# Reviewing a nanobody against BolA-like protein 3

The target was BolA-like protein 3 from Diploscapter pachys, or possibly one domain of it.

Target sequence: MLSSGIRHFARSLCSAASKGEKLLESELRKGIEGIKHIKVEDVSGGCGASYAIQVEAASFKGLTKVQQHRRVTDTLGEHIKNIHAVTIVTKAV

Its site combined a helical surface (K65, V66, H69, R70, T73 and I80), loop residues K81, I83 and H84, and β-strands carrying A52, Q54 and the stretch from A85 to V89. The binder was a nanobody, numbered here sequentially along its chain rather than by an antibody scheme.

Starting design: QVQLVESGGGLVQVGGSLRLSCVVSGSISSRNYLGWYRQAPGKRREMVADILGSNVLFYAGSVKGRFTISRDNAKKTSYLQMNNVKPEDTGVYYCRLDDRGAYWGQGTQVTVSS

Backbone model:
């Protein structure tokens, strides 16, 4: 029954992508010091269902990958719970 | 008490695909991270992919777009789908659980042949 993809529900919504992208970017900038590069992209056709996020930050130096990931998920907090899928790349810079 | 067993490694041609599986036994919390790491000879173990729940996915930049992590919570199994593999992907792949401490599998060898 379950498809391995998330495509079906993403196609039913529409063009609010910039609001969701800006909201998530704003939260990340507030919670993570030393961001050198950040990109938040709605990958669900503008429906706010799925996002791709890249965060490169100096404050990640010395952290394990799990610690970097927890920093991101803690910062996004309740916002992640309302998203069907989010893909994140972290890098210490 | 928690144990991780990887499977699915082997020989794969450059540009090919391979799917790794990791079965978790024992009791785990609902806020765990399941991940895949790899180690090439003479190099440090590095993160490849990580997943929280079933919908928060993390990737190393070098594999994003080529590899996909997923999990089946009912089977307590994590999967790593490796597509368009490169010689640089050669190494021992370890499953990792972060659940109030780190647990590691024993690893499965992936060898990418030209």
């Amino acid at each position: 029954m379950l498809s391995s993809g998330i495509r079906h529900f993403a196609r039913s919504l529409c063009s609010a992508a910039s609001k969701g992208e800006k909201l998530l970017e704003s939260e990340l900038r507030k919670g993570i010091e030393g961001i050198k590069h950040i990109k938040v992209e709605d990958v669900s056709g503008g429906c706010g269902a799925s996002y791709a996020i890249q965060v490169e930050a100096a404050s990640f130096k010395g952290l394990t990958k799990v610690q970097q990931h927890r920093r991101v998920t803690d910062t996004l907090g309740e916002h992640i719970k309302n998203i069907h899928a989010v893909t994140i790349v972290t890098k210490a810079v | 008490q928690v144990q991780l067993v990887e499977s699915g490694g082997g020989l794969v041609q450059v540009g090919g695909s391979l799917r790794l599986s990791c079965v978790v036994s024992g009791s785990i919390s609902s806020r765990n991270y399941l991940g895949w790491y790899r180690q090439a000879p003479g190099k440090r173990r590095e993160m490849v992919a990580d997943i929280l729940g079933s919908n928060v996915l993390f990737y190393a930049g070098s594999v994003k777009g080529r590899f996909t992590i997923s999990r089946d919570n009912a089977k307590k199994t994590s999967y790593l789908q490796m597509n368009n593999v490169k010689p640089e992907d050669t190494g021992v792949y370890y499953c990792r659980l972060d659940d109030r401490g780190a647990y590691w599998g024993q690893g499965t060898q992936v060898t990418v042949s030209s």

No experiment underlies this review: structures and binding outcomes alike were computed predictions.

In the starting model, the binder's CDR2 paired backbone to backbone with target V86 and I88 while also reaching the helical surface. Binder Y33, M47 and D50 gathered around target H69, binder K64 lay against target V89, and binder D98 met target V66 and R70. Each candidate added one mutation to the working design, meaning the best one so far, and was compared with it.

## CDR2 along the target strand

The first candidate carried Y59L. Binder Y59 had rested against target T87 and made a backbone hydrogen bond with I88. The Y59L form was predicted to perform far worse than the starting design, and it could not be placed reliably on the target. Leucine keeps the same backbone groups, so the loss probably came from removing the broad ring beside T87.

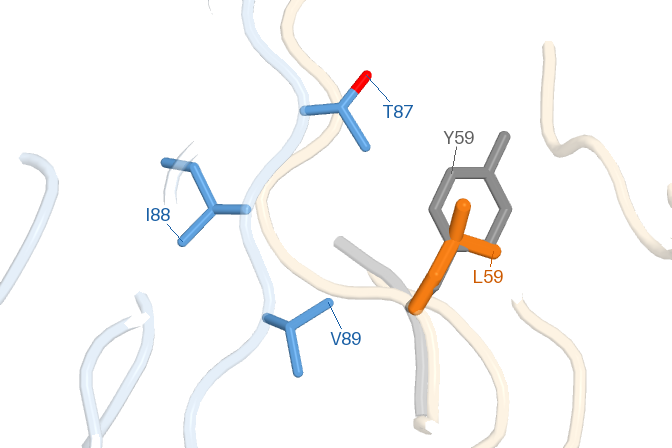
Y59L laid onto the earlier pose beside target T87, I88 and V89, with the old side chain gray, the new one orange and target residues blue. Throughout, dashed lines are the polar contacts of just the one model drawn; the text goes by what most predictions agree on, which may be fewer bonds.

V56I lengthened a binder valine that had touched target I80. This mutation boosted predicted binding, and the candidate became the working design. Isoleucine kept the I80 contact and also reached target T73. Its extra carbon likely filled space between them while preserving valine's β-branching, a shape well suited to strands.

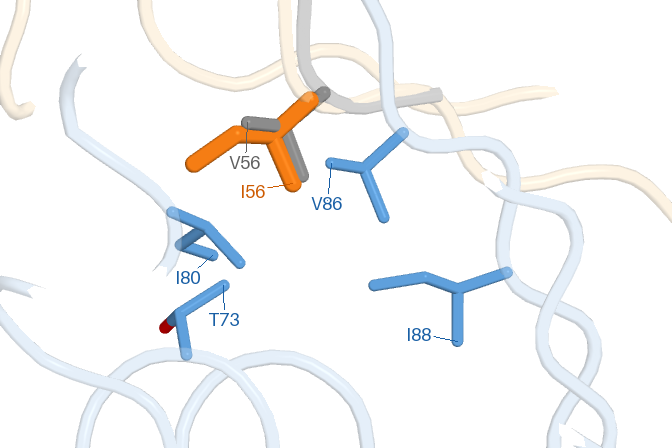
V56I with target T73, I80, V86 and I88.

Y59L was then tried with I56 in place, again replacing the tyrosine that met target T87 and I88. The variant behaved in the model as a badly compromised binder, with no dependable pose. The added packing at position 56 evidently could not make up for the tyrosine.

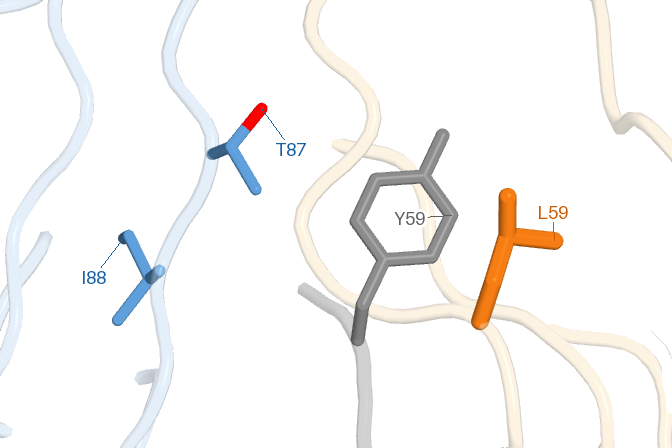
Y59L beside target T87 and I88.

## CDR2 between the target's loop and helices

N55D replaced a binder asparagine that hydrogen-bonded to the backbone of target I83 and paired, through its own backbone, with V86. Predicted affinity turned out far lower, and no convincing complex emerged. Aspartate is nearly the same shape but cannot donate a side-chain hydrogen bond. It may have set a negative charge against a backbone carbonyl that needed a donor.

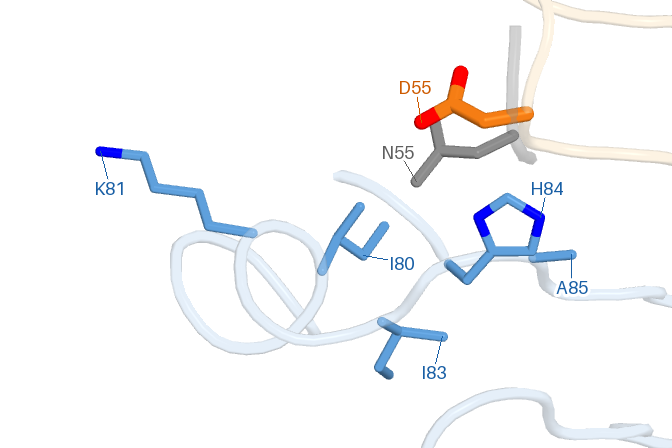
N55D near target I80, K81, I83, H84 and A85.

F58L altered the binder ring lying against target H69, T73 and I88, where helix met strand. In the calculations, it appeared to impair binding severely, leaving the binder's position uncertain. Leucine is hydrophobic too, but it was probably too small, and not flat enough, to span that junction.

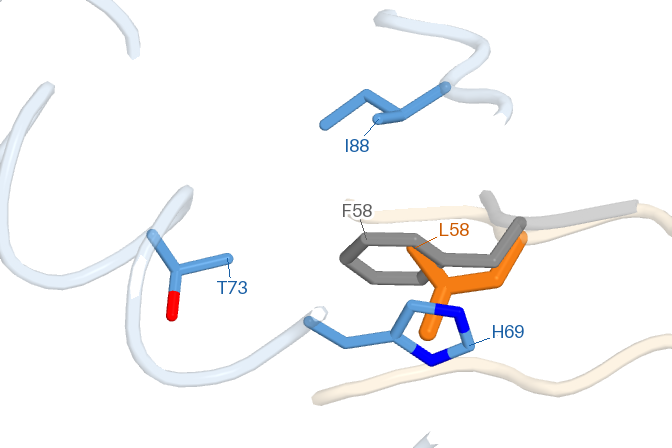
F58L overlaid on the earlier pose with target H69, T73 and I88.

I56D put a carboxylate where the binder's isoleucine had contacted target T73 and I80. The computed verdict was greatly reduced binding, without a trustworthy pose. A charge in this largely nonpolar spot would have to shed water with little in return, which plausibly added to the cost of the lost packing.

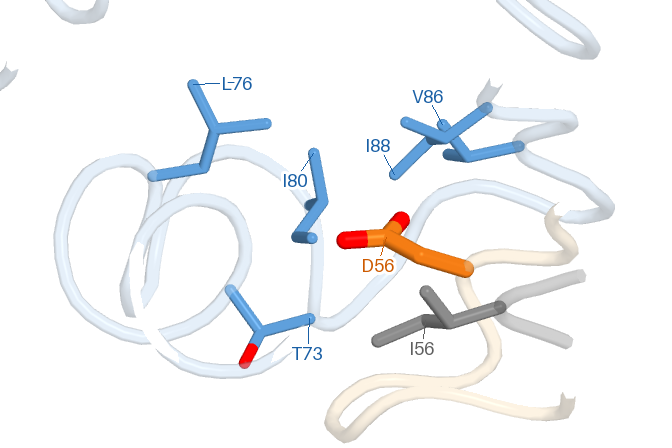
I56D overlaid on the earlier pose among target T73, L76, I80, V86 and I88.

N55T exchanged the binder asparagine bonded to target I83 and V86 for a short, branched alcohol. This form was predicted to perform far worse than the working design. Threonine hydrogen-bonded to the backbones of target I80 and I83 and touched A85, but the V86 pairing disappeared and the pose shifted.

Binder Y33 gained packing on target T73 but lost it on H69, binder M47 left target K65, and binder D50 lost its hydrogen bond to H69. Binder R31 came up against target K81, another positive charge. The new local bonds seem to have come at the expense of the wider fit.

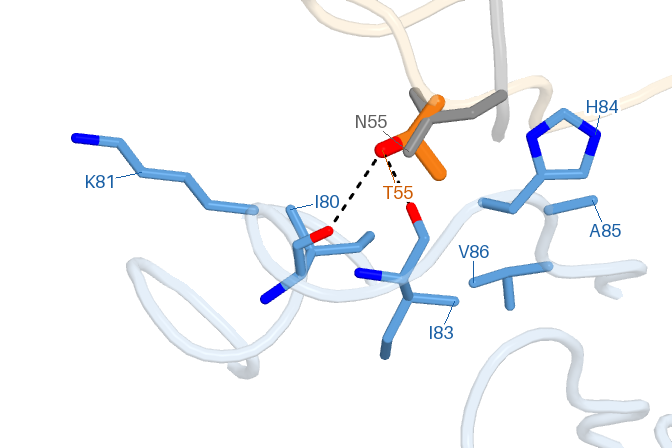
N55T with target I80, K81, I83, H84, A85 and V86.

## The outer positions of CDR2 and the neighboring CDR1

Y59R substituted a long, charged side chain for the binder tyrosine at target T87 and I88. It sharply reduced predicted binding, and the model settled on no reliable arrangement. Since leucine had also fared poorly, the likeliest reading was that neither hydrophobicity nor length could stand in for the tyrosine ring.

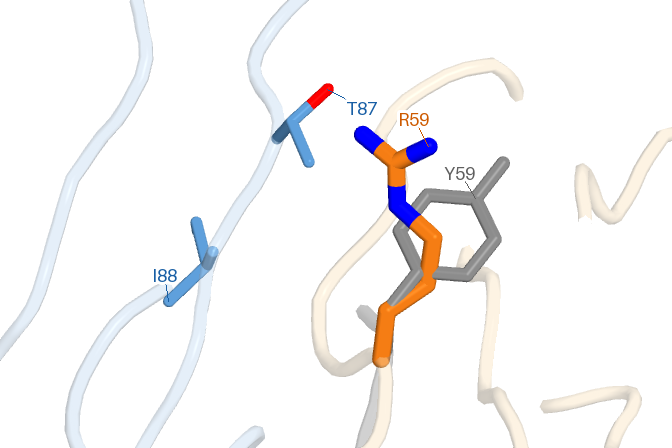
Y59R superimposed on the earlier pose beside target T87 and I88.

L52Y enlarged a binder leucine that had leaned on target T73. Computationally, the variant behaved as a much poorer binder and lacked a well-defined pose. Binder Y33, I56 and F58 also met T73, so there may have been no room for another ring.

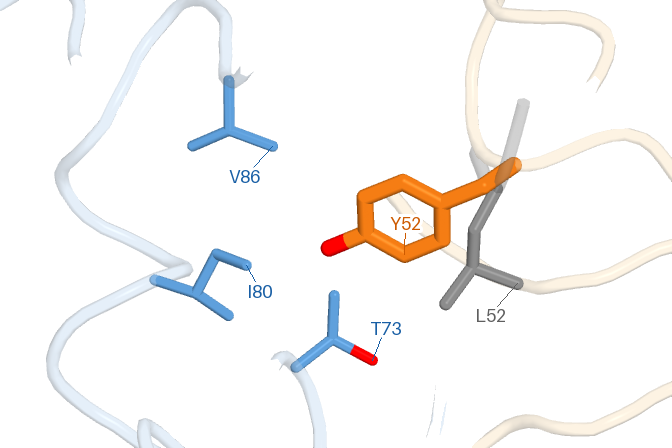
L52Y near target T73, I80 and V86.

N55Y placed an aromatic ring at the binder position that had bonded to the backbones of target I83 and V86. Modelled affinity came out far lower, with no credible placement. Tyrosine can donate a hydrogen bond, but its hydroxyl lies much farther out than asparagine's amide, and the ring probably crowded the target loop.

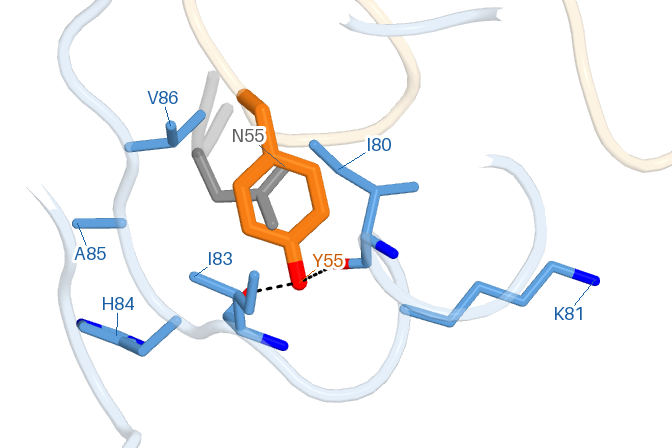
N55Y among target I80, K81, I83, H84, A85 and V86.

R31Y changed a CDR1 arginine that had no lasting contact with the target. It appeared to impair predicted binding. Tyrosine formed no stable contact either, while binder Y33 lost its packing on target H69 and its hydrogen bond to T73, and binder D50 lost its bond to H69. The effect was presumably indirect, perhaps through the shape of CDR1.

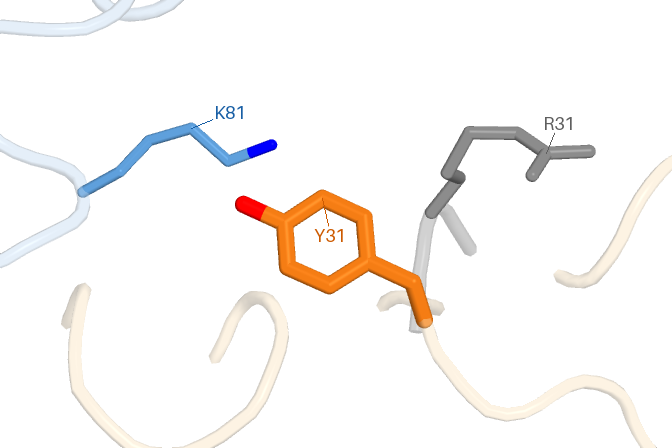
R31Y shown with target K81.

## The middle of the CDR2 strand and its turn

F58W widened the binder ring that touched target H69, T73 and I88. The predicted verdict was much weaker binding. Tryptophan still met the same residues, so the contacts alone did not explain the drop. Together with the leucine result, it suggested a space closely matched to phenylalanine.

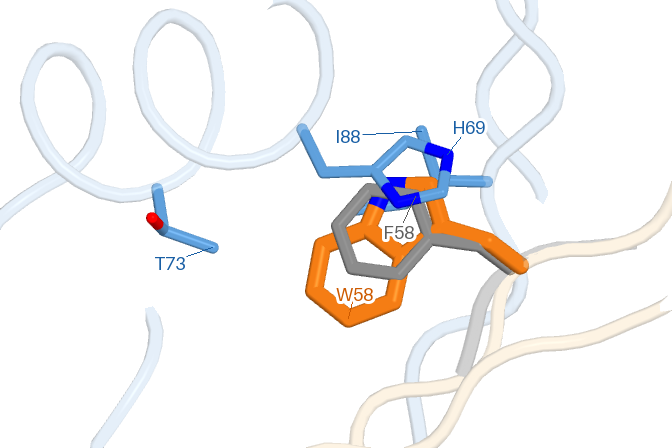
F58W against target H69, T73 and I88.

L57V shortened a binder residue whose backbone hydrogen-bonded to target V86 and I88. The L57V form was expected to bind less well than the working design. Those bonds survived, and valine even added packing on target T87, so the contacts offered no clear cause. The shorter side chain may simply have covered less of the strand's face.

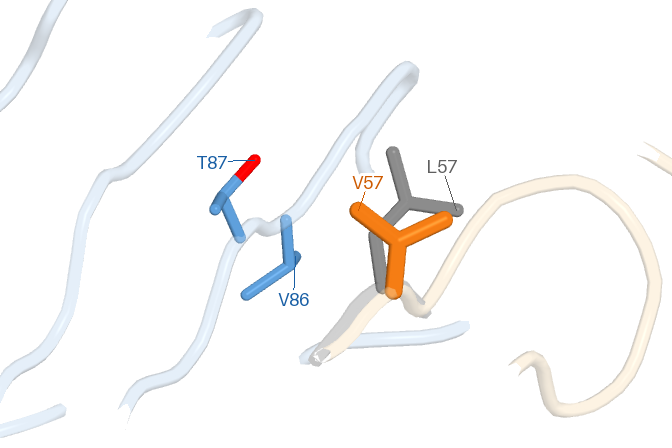
L57V beside target V86 and T87.

N55F swapped the binder amide at target I83, next to the backbone pairing with V86, for a purely nonpolar ring. Predicted binding fell steeply, and the complex could not be modelled with confidence. Along with aspartate, threonine and tyrosine, this pointed to a need for asparagine's particular combination of size, shape and hydrogen-bond donation.

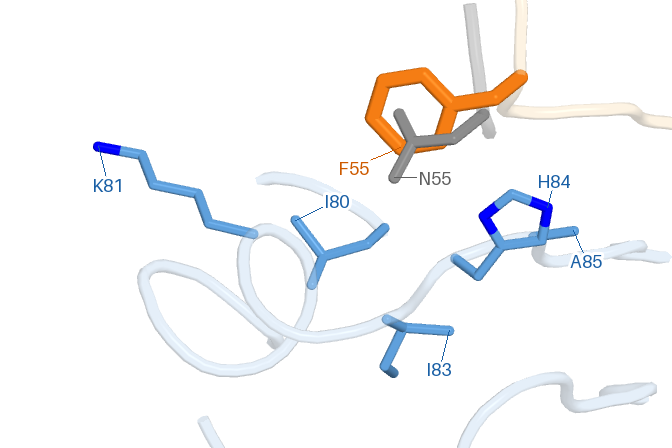
N55F near target I80, K81, I83, H84 and A85.

I56L moved the branch point of the binder side chain touching target T73 and I80. The variant behaved as a weaker binder in the model. Leucine kept those contacts and added target V86, but binder Y33 lost its hydrogen bond to T73, and binder R31 approached the like-charged target R70. The different branching probably nudged the surrounding interface out of its preferred fit.

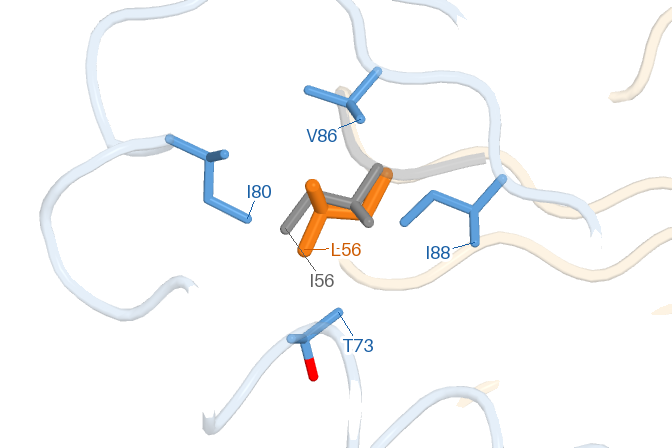
I56L with target T73, I80, V86 and I88.

F58Y added a hydroxyl to the binder ring set against target H69, T73 and I88. Computed affinity turned out far lower, and no pose was well supported. The hydroxyl may have clashed or been buried without a partner. Like leucine and tryptophan, tyrosine seemed to miss a narrow requirement for size and shape.

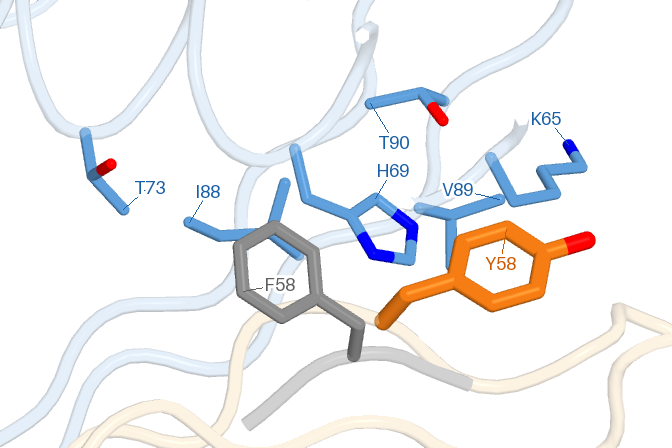
F58Y superimposed on the earlier pose with target K65, H69, T73, I88, V89 and T90.

## CDR3 and the face of the target strand

D98E lengthened the binder's CDR3 aspartate, which formed a salt bridge with target R70. It appeared to have essentially no effect on predicted binding, and the working design kept D98. Glutamate made the same salt bridge, likely because the flexible arginine could accommodate either length.

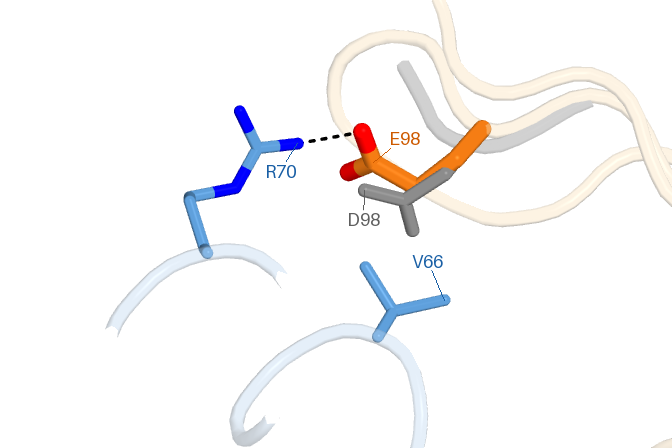
D98E beside target V66 and R70.

L57M put an unbranched side chain on the binder residue paired with the backbones of target V86 and I88. The computed verdict was improved binding, and this candidate became the working design. Methionine preserved the pairing and lay across target A85 and T87. Since the shorter valine had reached T87 but not A85, length and flexibility were the probable advantages.

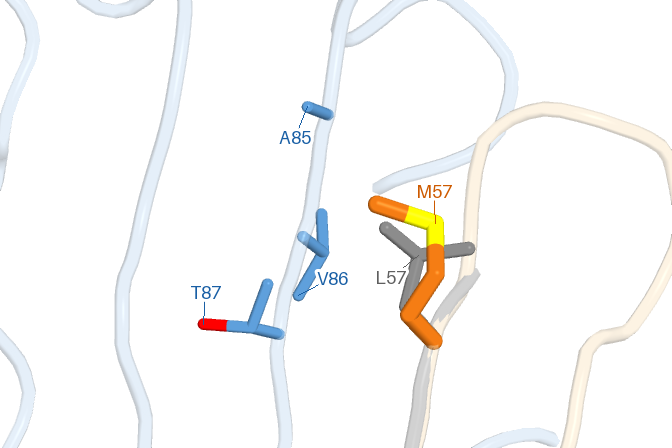
L57M with target A85, V86 and T87.

## The complex as a whole

The best design carried V56I and L57M. It was predicted to bind far better than the starting design, with a confidently modelled interface.

Final design: QVQLVESGGGLVQVGGSLRLSCVVSGSISSRNYLGWYRQAPGKRREMVADILGSNIMFYAGSVKGRFTISRDNAKKTSYLQMNNVKPEDTGVYYCRLDDRGAYWGQGTQVTVSS

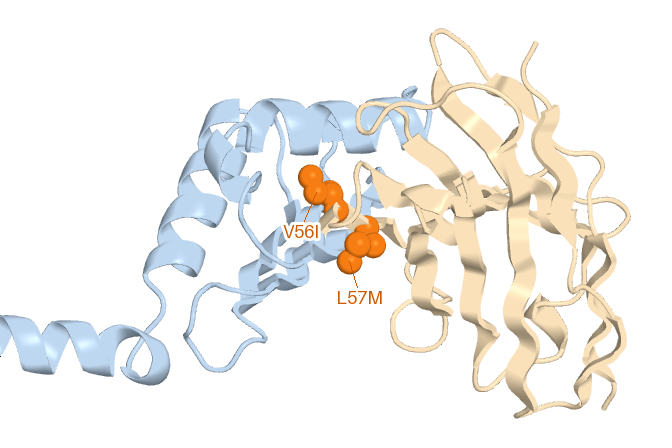
The whole final complex, with the target pale blue, the binder pale orange and the side chains that differ from the start as orange spheres.

## What the target wanted from a binder

The predictions favored a CDR2 strand whose backbone, at binder positions 55, 57 and 59, paired with target V86 and I88. Among the side chains tried, they preferred asparagine at 55 to meet the backbone of target I83, and isoleucine at 56 to reach T73 and I80. Position 57 did best with a long, flexible methionine over target A85 and T87. Position 58 called for phenylalanine against H69, T73 and I88, and 59 for tyrosine beside T87.

On the helical side, the favored models retained binder L52 against target T73, along with hydrogen bonds from binder Y33 to T73 and binder D50 to H69. Y33 and D50 were never mutated, so their importance remained an inference. Either acidic residue at binder position 98 served target R70.

The predictions argued against added bulk at binder positions 52 and 55, negative charge at 55 or 56, leucine at 56, shortening 57, and even close substitutes at 58. They also counselled care with R31, whose replacement was costly although it had no stable target contact. Extra contacts alone were a poor guide: the favored mutations extended nonpolar packing while leaving the strand pairing and the hydrogen bonds to H69 and T73 intact.